The problem at this site is how to grip a helical surface where acidic side chains are interspersed with hydrophobic ones, so that covering a nonpolar patch also risks stripping water from a charge. The target is a bZIP domain-containing protein from seed plants, and the binder is a nanobody. All structures and binding changes here are computed predictions, not measurements.

Target: MMFSRLFGRPKEEANPISTLDKLNETLEMLEKKEKVLQKKIQAEVEKARDFTRAKNKKAAIQCLKRKRLYEVQIEQLGNYQLRIHDQMIMLEGAKATTETVAALRTGS

Starting nanobody: EVQLVESGGGLVQTGDSLRLSCAASGSVSGINIMAWFRQAPGKQRELVARVDRGGNIKYADFAKVRFTISRDTAKQTVYLQMSSLRPEDTAVYYCAVFKGRYAYWGQGTQVTVSS

Structure prediction before any mutation:
């Protein structure tokens, strides 16, 4: 437990197992951003409906334009998630190989 | 939240073909990757093939020639067509789905190839 209190160690790093942890943290962040964007899209849809009912076409169109901008951001987040998922799939194989080597080392 | 049901496994002879299916249900929007993995007794789990939401496919080297992955997006189902099966293909085959920060796994379907 000692090393968990030594933030700022000189230069350590770049370890495949910590890479999996960083990928998970990034996925967590992207998930939070997607949830916020989905809420913003929902709000713009409701506003657009209200403005349409009030016969305010200009304001309704602005809501739909903002909705589209949020949709584009969600597409970009999805592309990033896809790259991360592919990296995790490749690291899953490397992790399994490491476990096999460890088992052979113990012998039987 | 995603539930996976594999089917199509069984006992076959060397040279036979099998088609595995995996149906995804529950919160299926936003699935990025659907994949097949396999694990023989006492060995590590290994990727067989995966297809992403754009239709791009990757195979493990051992699977490139004999196996074909495909996806029915309307049914949210992924298939693995296995041809020219060999005893070394004997394993539990797992379906996996990658969505958000999680990977979801099926319970697996046994494929046994006898000589």

Numbering runs sequentially along each chain rather than following an antibody scheme. At the start, binder Ile33, Phe37, Leu47 and Phe98 gather around target Ile89, while binder Arg50 and Lys58 pair with target Asp86. Each design is made from the incumbent, meaning the best one so far.

## Design 1: G100V/R101V

The G100V/R101V variant is predicted to bind less strongly than the start. In CDR3, Gly100 originally makes a backbone hydrogen bond to target His85, and Arg101 lies across target Leu27, Glu28 and Glu31, forming a salt bridge with Glu28. The variant cannot be placed reliably. Lost charge or a stiffer loop could be responsible, and neither change is kept.

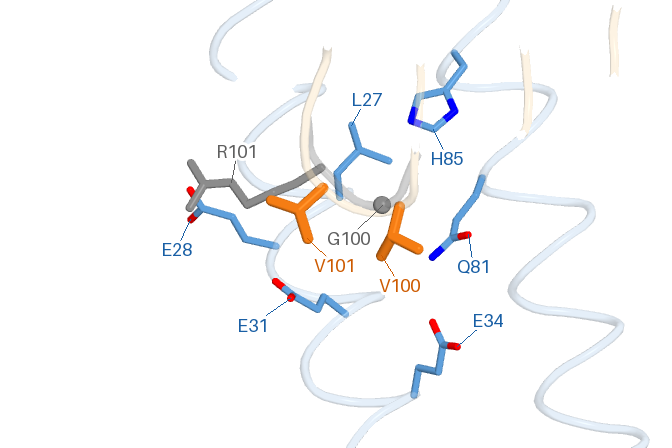
G100V/R101V near target Glu28, Glu31 and His85, with old side chains gray, new ones orange and target residues blue. In every panel, a dashed line is a polar contact in that particular model; some don't hold up in repeat predictions, and the text doesn't count them.

## Design 2: S29F/N32L

The predicted consequence of S29F/N32L is strengthened binding, so both changes carry forward. In CDR1, Asn32 hydrogen-bonds to target Gln81 and His85, whereas Leu32 rests against target Gly78 and Gln81. Leucine plausibly suits the bare helix surface at a glycine. Binder position 29 makes no lasting contact either way, though neither change is tested alone.

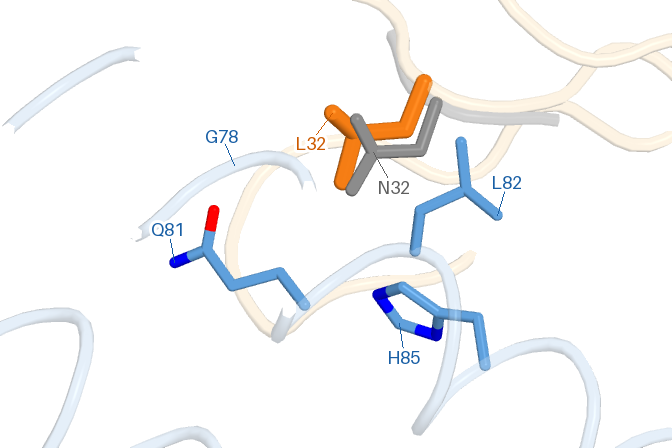
N32L beside target Gly78, Gln81, Leu82 and His85.

## Design 3: R53I

In the model, R53I looks like a worse binder than the incumbent. Arg53 in CDR2 covers target Gly78 and hydrogen-bonds to Asn79 and the Glu75 backbone. Isoleucine finds no stable partner and the nanobody shifts, suggesting that arginine's reach and hydrogen-bond donors matter here.

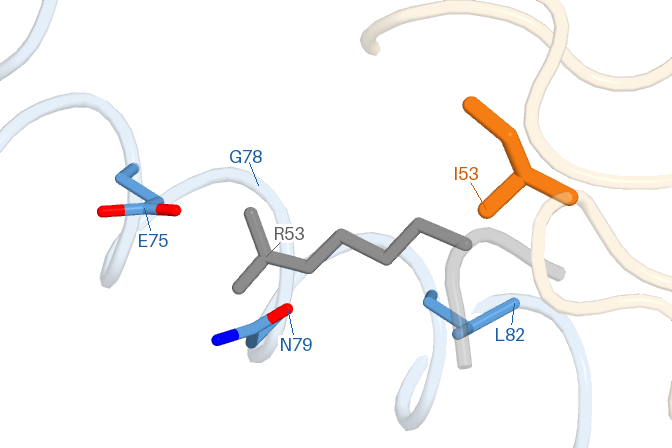
R53I near target Glu75, Gly78 and Asn79.

## Design 4: L32V/R53P

Modeled next is L32V/R53P, which appears to impair binding severely. Both original side chains touch target Gly78, and no dependable pose emerges without them. Valine is shorter than leucine, while proline lacks arginine's donors and constrains the backbone, so either could contribute.

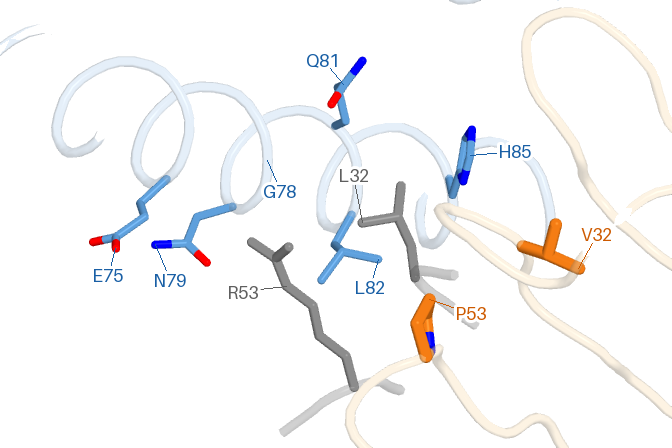
L32V/R53P with target Gly78, Asn79 and Gln81.

## Design 5: I33K/R101I

The I33K/R101I variant is expected to bind far less strongly. It puts a charge where CDR1's Ile33 meets target Leu82, and removes the Arg101 salt bridge, which in this incumbent is to target Glu31. Both seem unfavorable, but the complex is too uncertain to show new contacts.

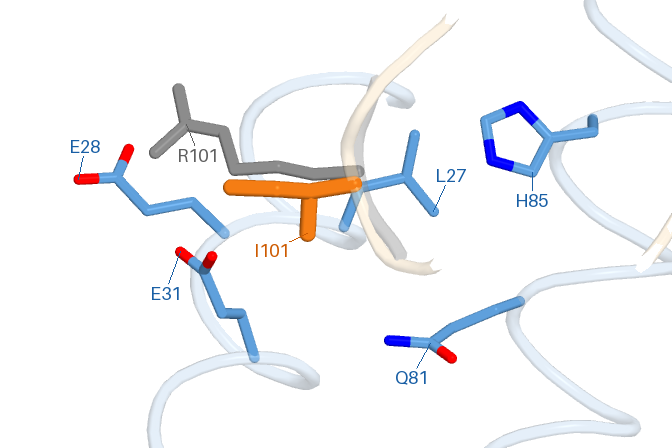
R101I laid onto the earlier design's pose, near target Leu27, Glu28 and Glu31.

## Design 6: A103R

For A103R, the computed result is strengthened binding, and it becomes the incumbent. Ala103 in CDR3 has no regular contact with the target, while arginine reaches target Glu92 and forms a salt bridge. The gain may come from that pairing or simply from a more polar side chain.

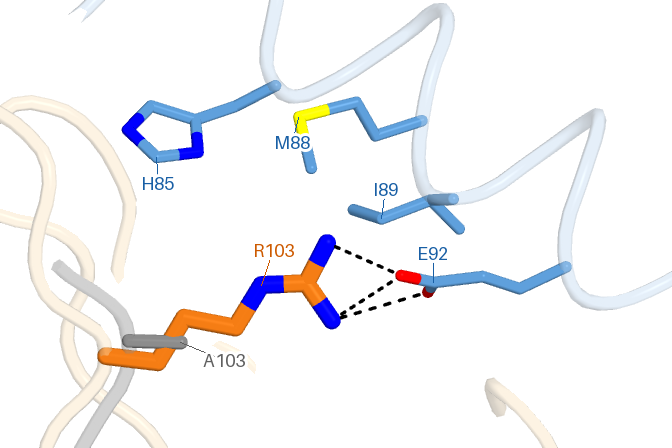
A103R beside target Met88, Ile89 and Glu92.

## Design 7: R103S

By prediction, R103S looks like neither a better nor a worse binder than the incumbent. The salt bridge to target Glu92 disappears, the pose moves, and binder Leu32 picks up target Leu82. The bridge therefore seems dispensable, although Arg103 stays.

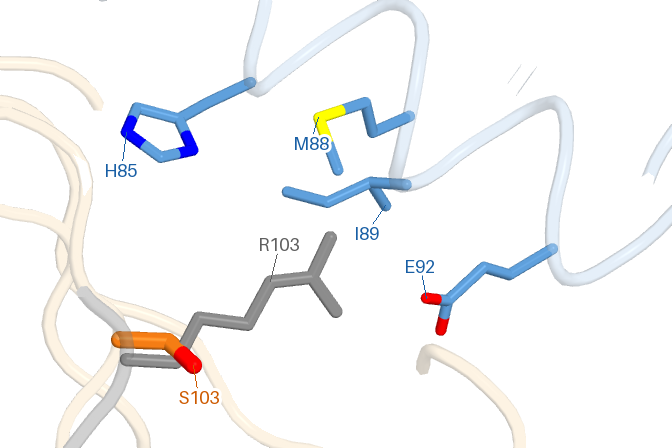
R103S near target His85, Ile89 and Glu92.

## Design 8: L32D

When L32D is modeled, it appears to impair binding greatly. Leucine's packing against target Gly78 and Gln81 gives way to a complex with no trustworthy arrangement. A carboxylate is presumably costly to bury there, especially against an already acidic target.

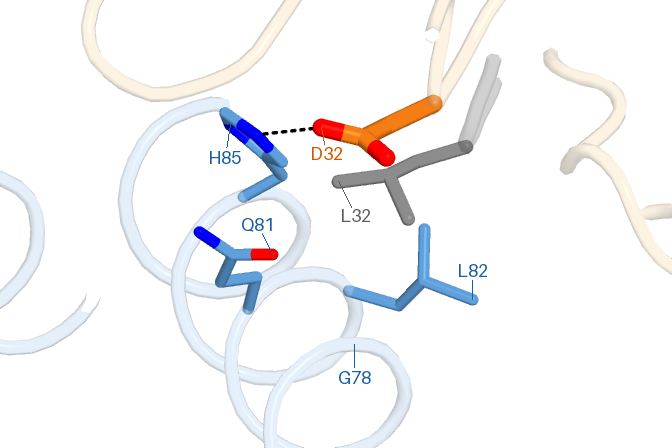
L32D with target Gly78, Gln81 and Leu82.

## Design 9: R103I

R103I is predicted to bind much less strongly. Like serine, isoleucine loses the bridge to target Glu92, makes no steady replacement contact and shifts the pose, so the lost bridge alone cannot explain the drop. This position may prefer polar side chains, which would also fit the alanine result.

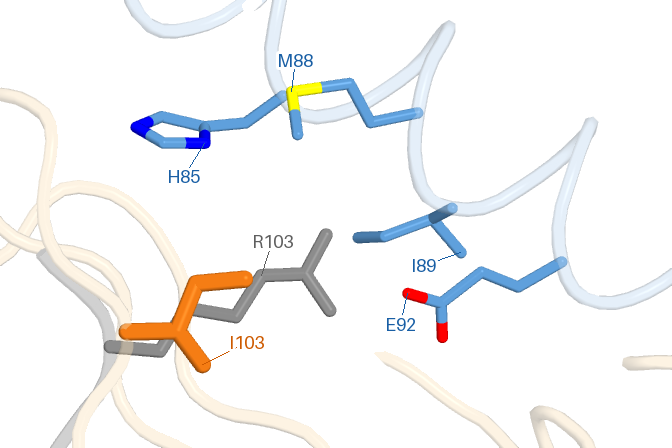
R103I beside target Met88, Ile89 and Glu92.

## Design 10: G100S

The expected consequence of G100S is stronger binding, and the change is kept. Serine retains the backbone hydrogen bond to target His85 and adds a hydrogen bond to target Glu34. Nearby, binder Tyr102 now leans on and hydrogen-bonds to target Glu31, so the small hydroxyl-bearing side chain may help seat CDR3.

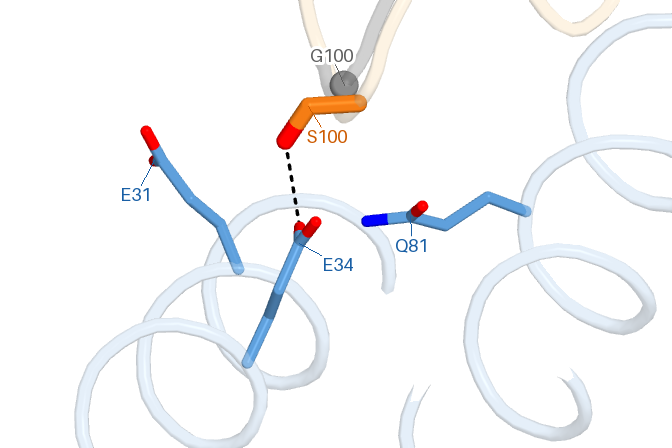
G100S near target Glu31, Glu34 and Gln81.

## Design 11: F98G

The F98G variant looks, computationally, like a far worse binder than the incumbent. Phe98 in CDR3 presses against target His85 and Ile89, and with glycine no convincing pose is found. Removing the ring likely leaves a cavity and loosens the loop.

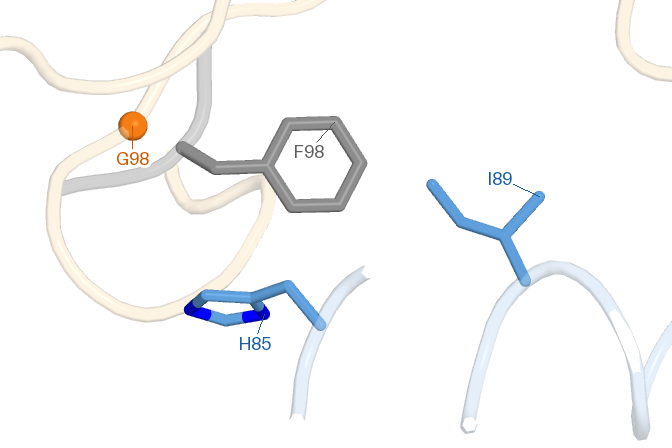
F98G laid onto the earlier design's pose, with target His85 and Ile89.

## Design 12: L32Y/Y102W

Here the modeled pair is L32Y/Y102W, and it appears to impair binding sharply. Tyr32 leaves target Gly78, hydrogen-bonds to Gln81 and extends over Leu82 and His85, while Trp102 loses tyrosine's hold on target Glu31. Binder Ile33 and Phe37 gain packing, but Arg53 loses its hydrogen bonds and Ser100 releases target Glu34. Extra bulk may be disrupting the polar contacts, though neither change can be singled out.

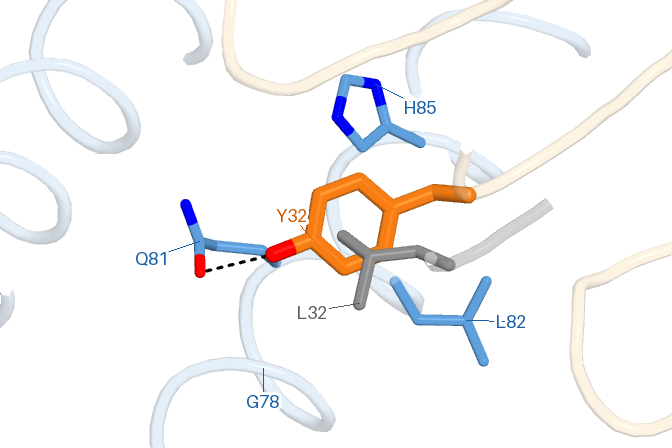
L32Y beside target Gly78, Gln81, Leu82 and His85.

## Design 13: K58R

The K58R variant is expected to bind about as strongly as the incumbent. Either side chain at this CDR2 position forms a salt bridge with target Asp86. Arginine adds some packing there without evident benefit, so Lys58 remains.

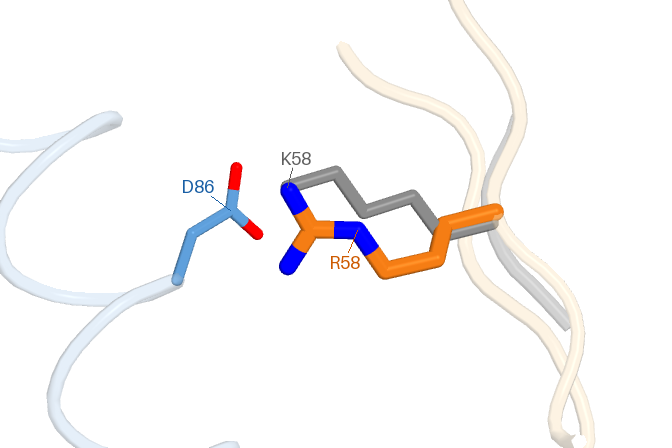
K58R with target Asp86.

## Design 14: R101Y

The predicted effect of R101Y is greatly weakened binding. Tyrosine still lies against target Leu27 and Glu31 but cannot reproduce the salt bridges to Glu28 and Glu31. Binder Tyr102 also loses its hydrogen bond, and Ile33 comes off target Leu82. Packing at position 101 seems a poor substitute for charge.

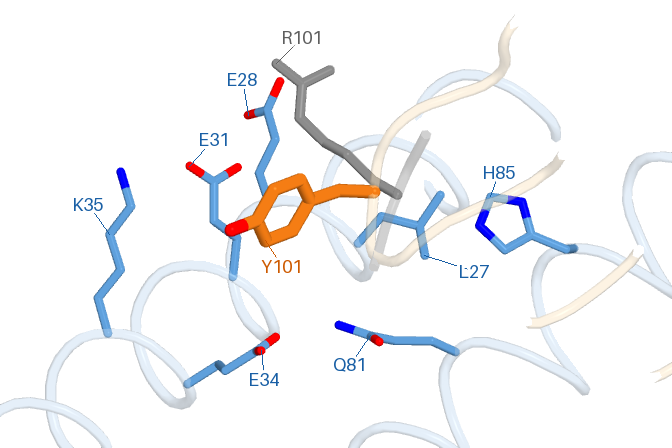
R101Y near target Leu27, Glu28 and Glu31.

## Design 15: R53V

In the prediction, R53V looks like a worse binder than the incumbent. Valine only grazes target Leu82, giving up arginine's contacts with Glu75, Gly78 and Asn79. As with isoleucine, a short nonpolar side chain seems unable to serve this polar patch.

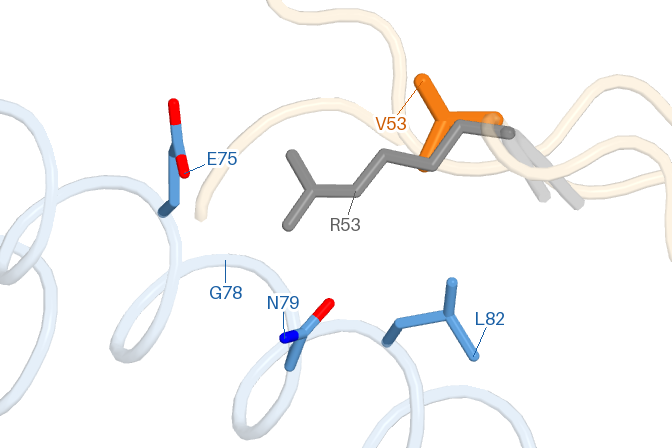
R53V beside target Glu75, Gly78, Asn79 and Leu82.

## Design 16: I33R/R101M

Modeling I33R/R101M suggests that it badly impairs binding. Arg33 keeps isoleucine's contact with target Leu82 and adds a salt bridge to Asp86. Met101 preserves the packing on target Leu27, Glu28 and Glu31 but loses the salt bridges. That echoes R101Y, although Arg33 and rearranged packing elsewhere may share the blame.

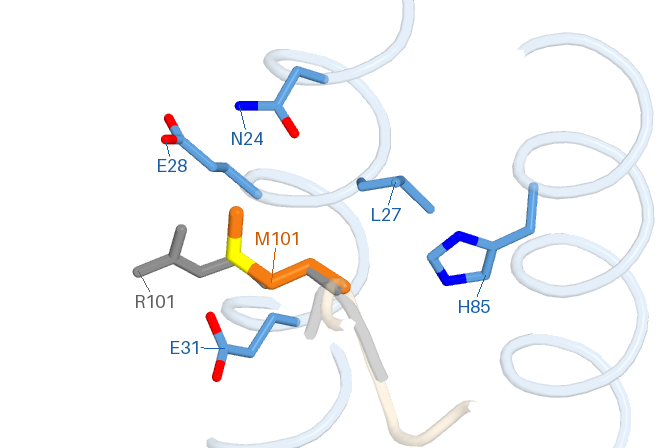
R101M with target Leu27, Glu28 and Glu31.

## What the predictions favor

The best design overall is Design 10, carrying S29F/N32L/G100S/A103R, and it is predicted to bind far better than the start.

Final nanobody: EVQLVESGGGLVQTGDSLRLSCAASGSVFGILIMAWFRQAPGKQRELVARVDRGGNIKYADFAKVRFTISRDTAKQTVYLQMSSLRPEDTAVYYCAVFKSRYRYWGQGTQVTVSS

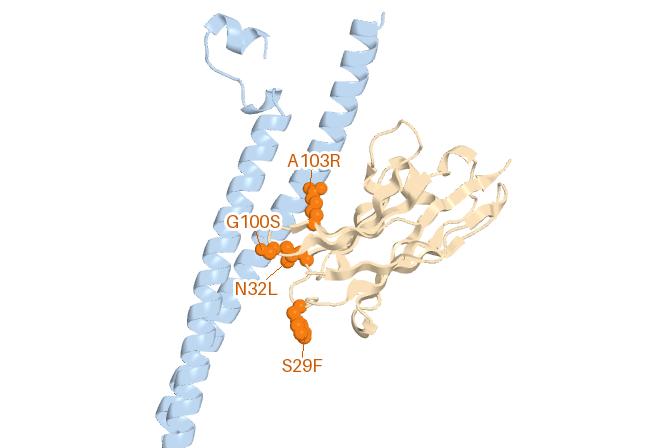
The whole final complex, with the target pale blue, the binder pale orange and side chains that differ from the start as orange spheres.

The predictions favor a nonpolar center: binder Leu32 against target Gly78 and Gln81, Ile33 on target Leu82, and Leu47 and Phe98 on target Ile89. Around it they favor positive charges and hydrogen-bond donors, most clearly Arg101 at target Glu28 and Glu31, Arg53 at target Asn79 and the Glu75 backbone, and Ser100 at target Glu34. Binder Tyr102 and Arg50 also make polar contacts, though neither is tested alone.

There is some latitude at binder position 58, which takes lysine or arginine, and at 103, which takes arginine or serine but fares poorly with isoleucine. The models argue against an acid at binder position 32, removing the ring at 98, replacing the arginines at 53 or 101 with uncharged, largely hydrophobic residues, and enlarging 32 and 102 together.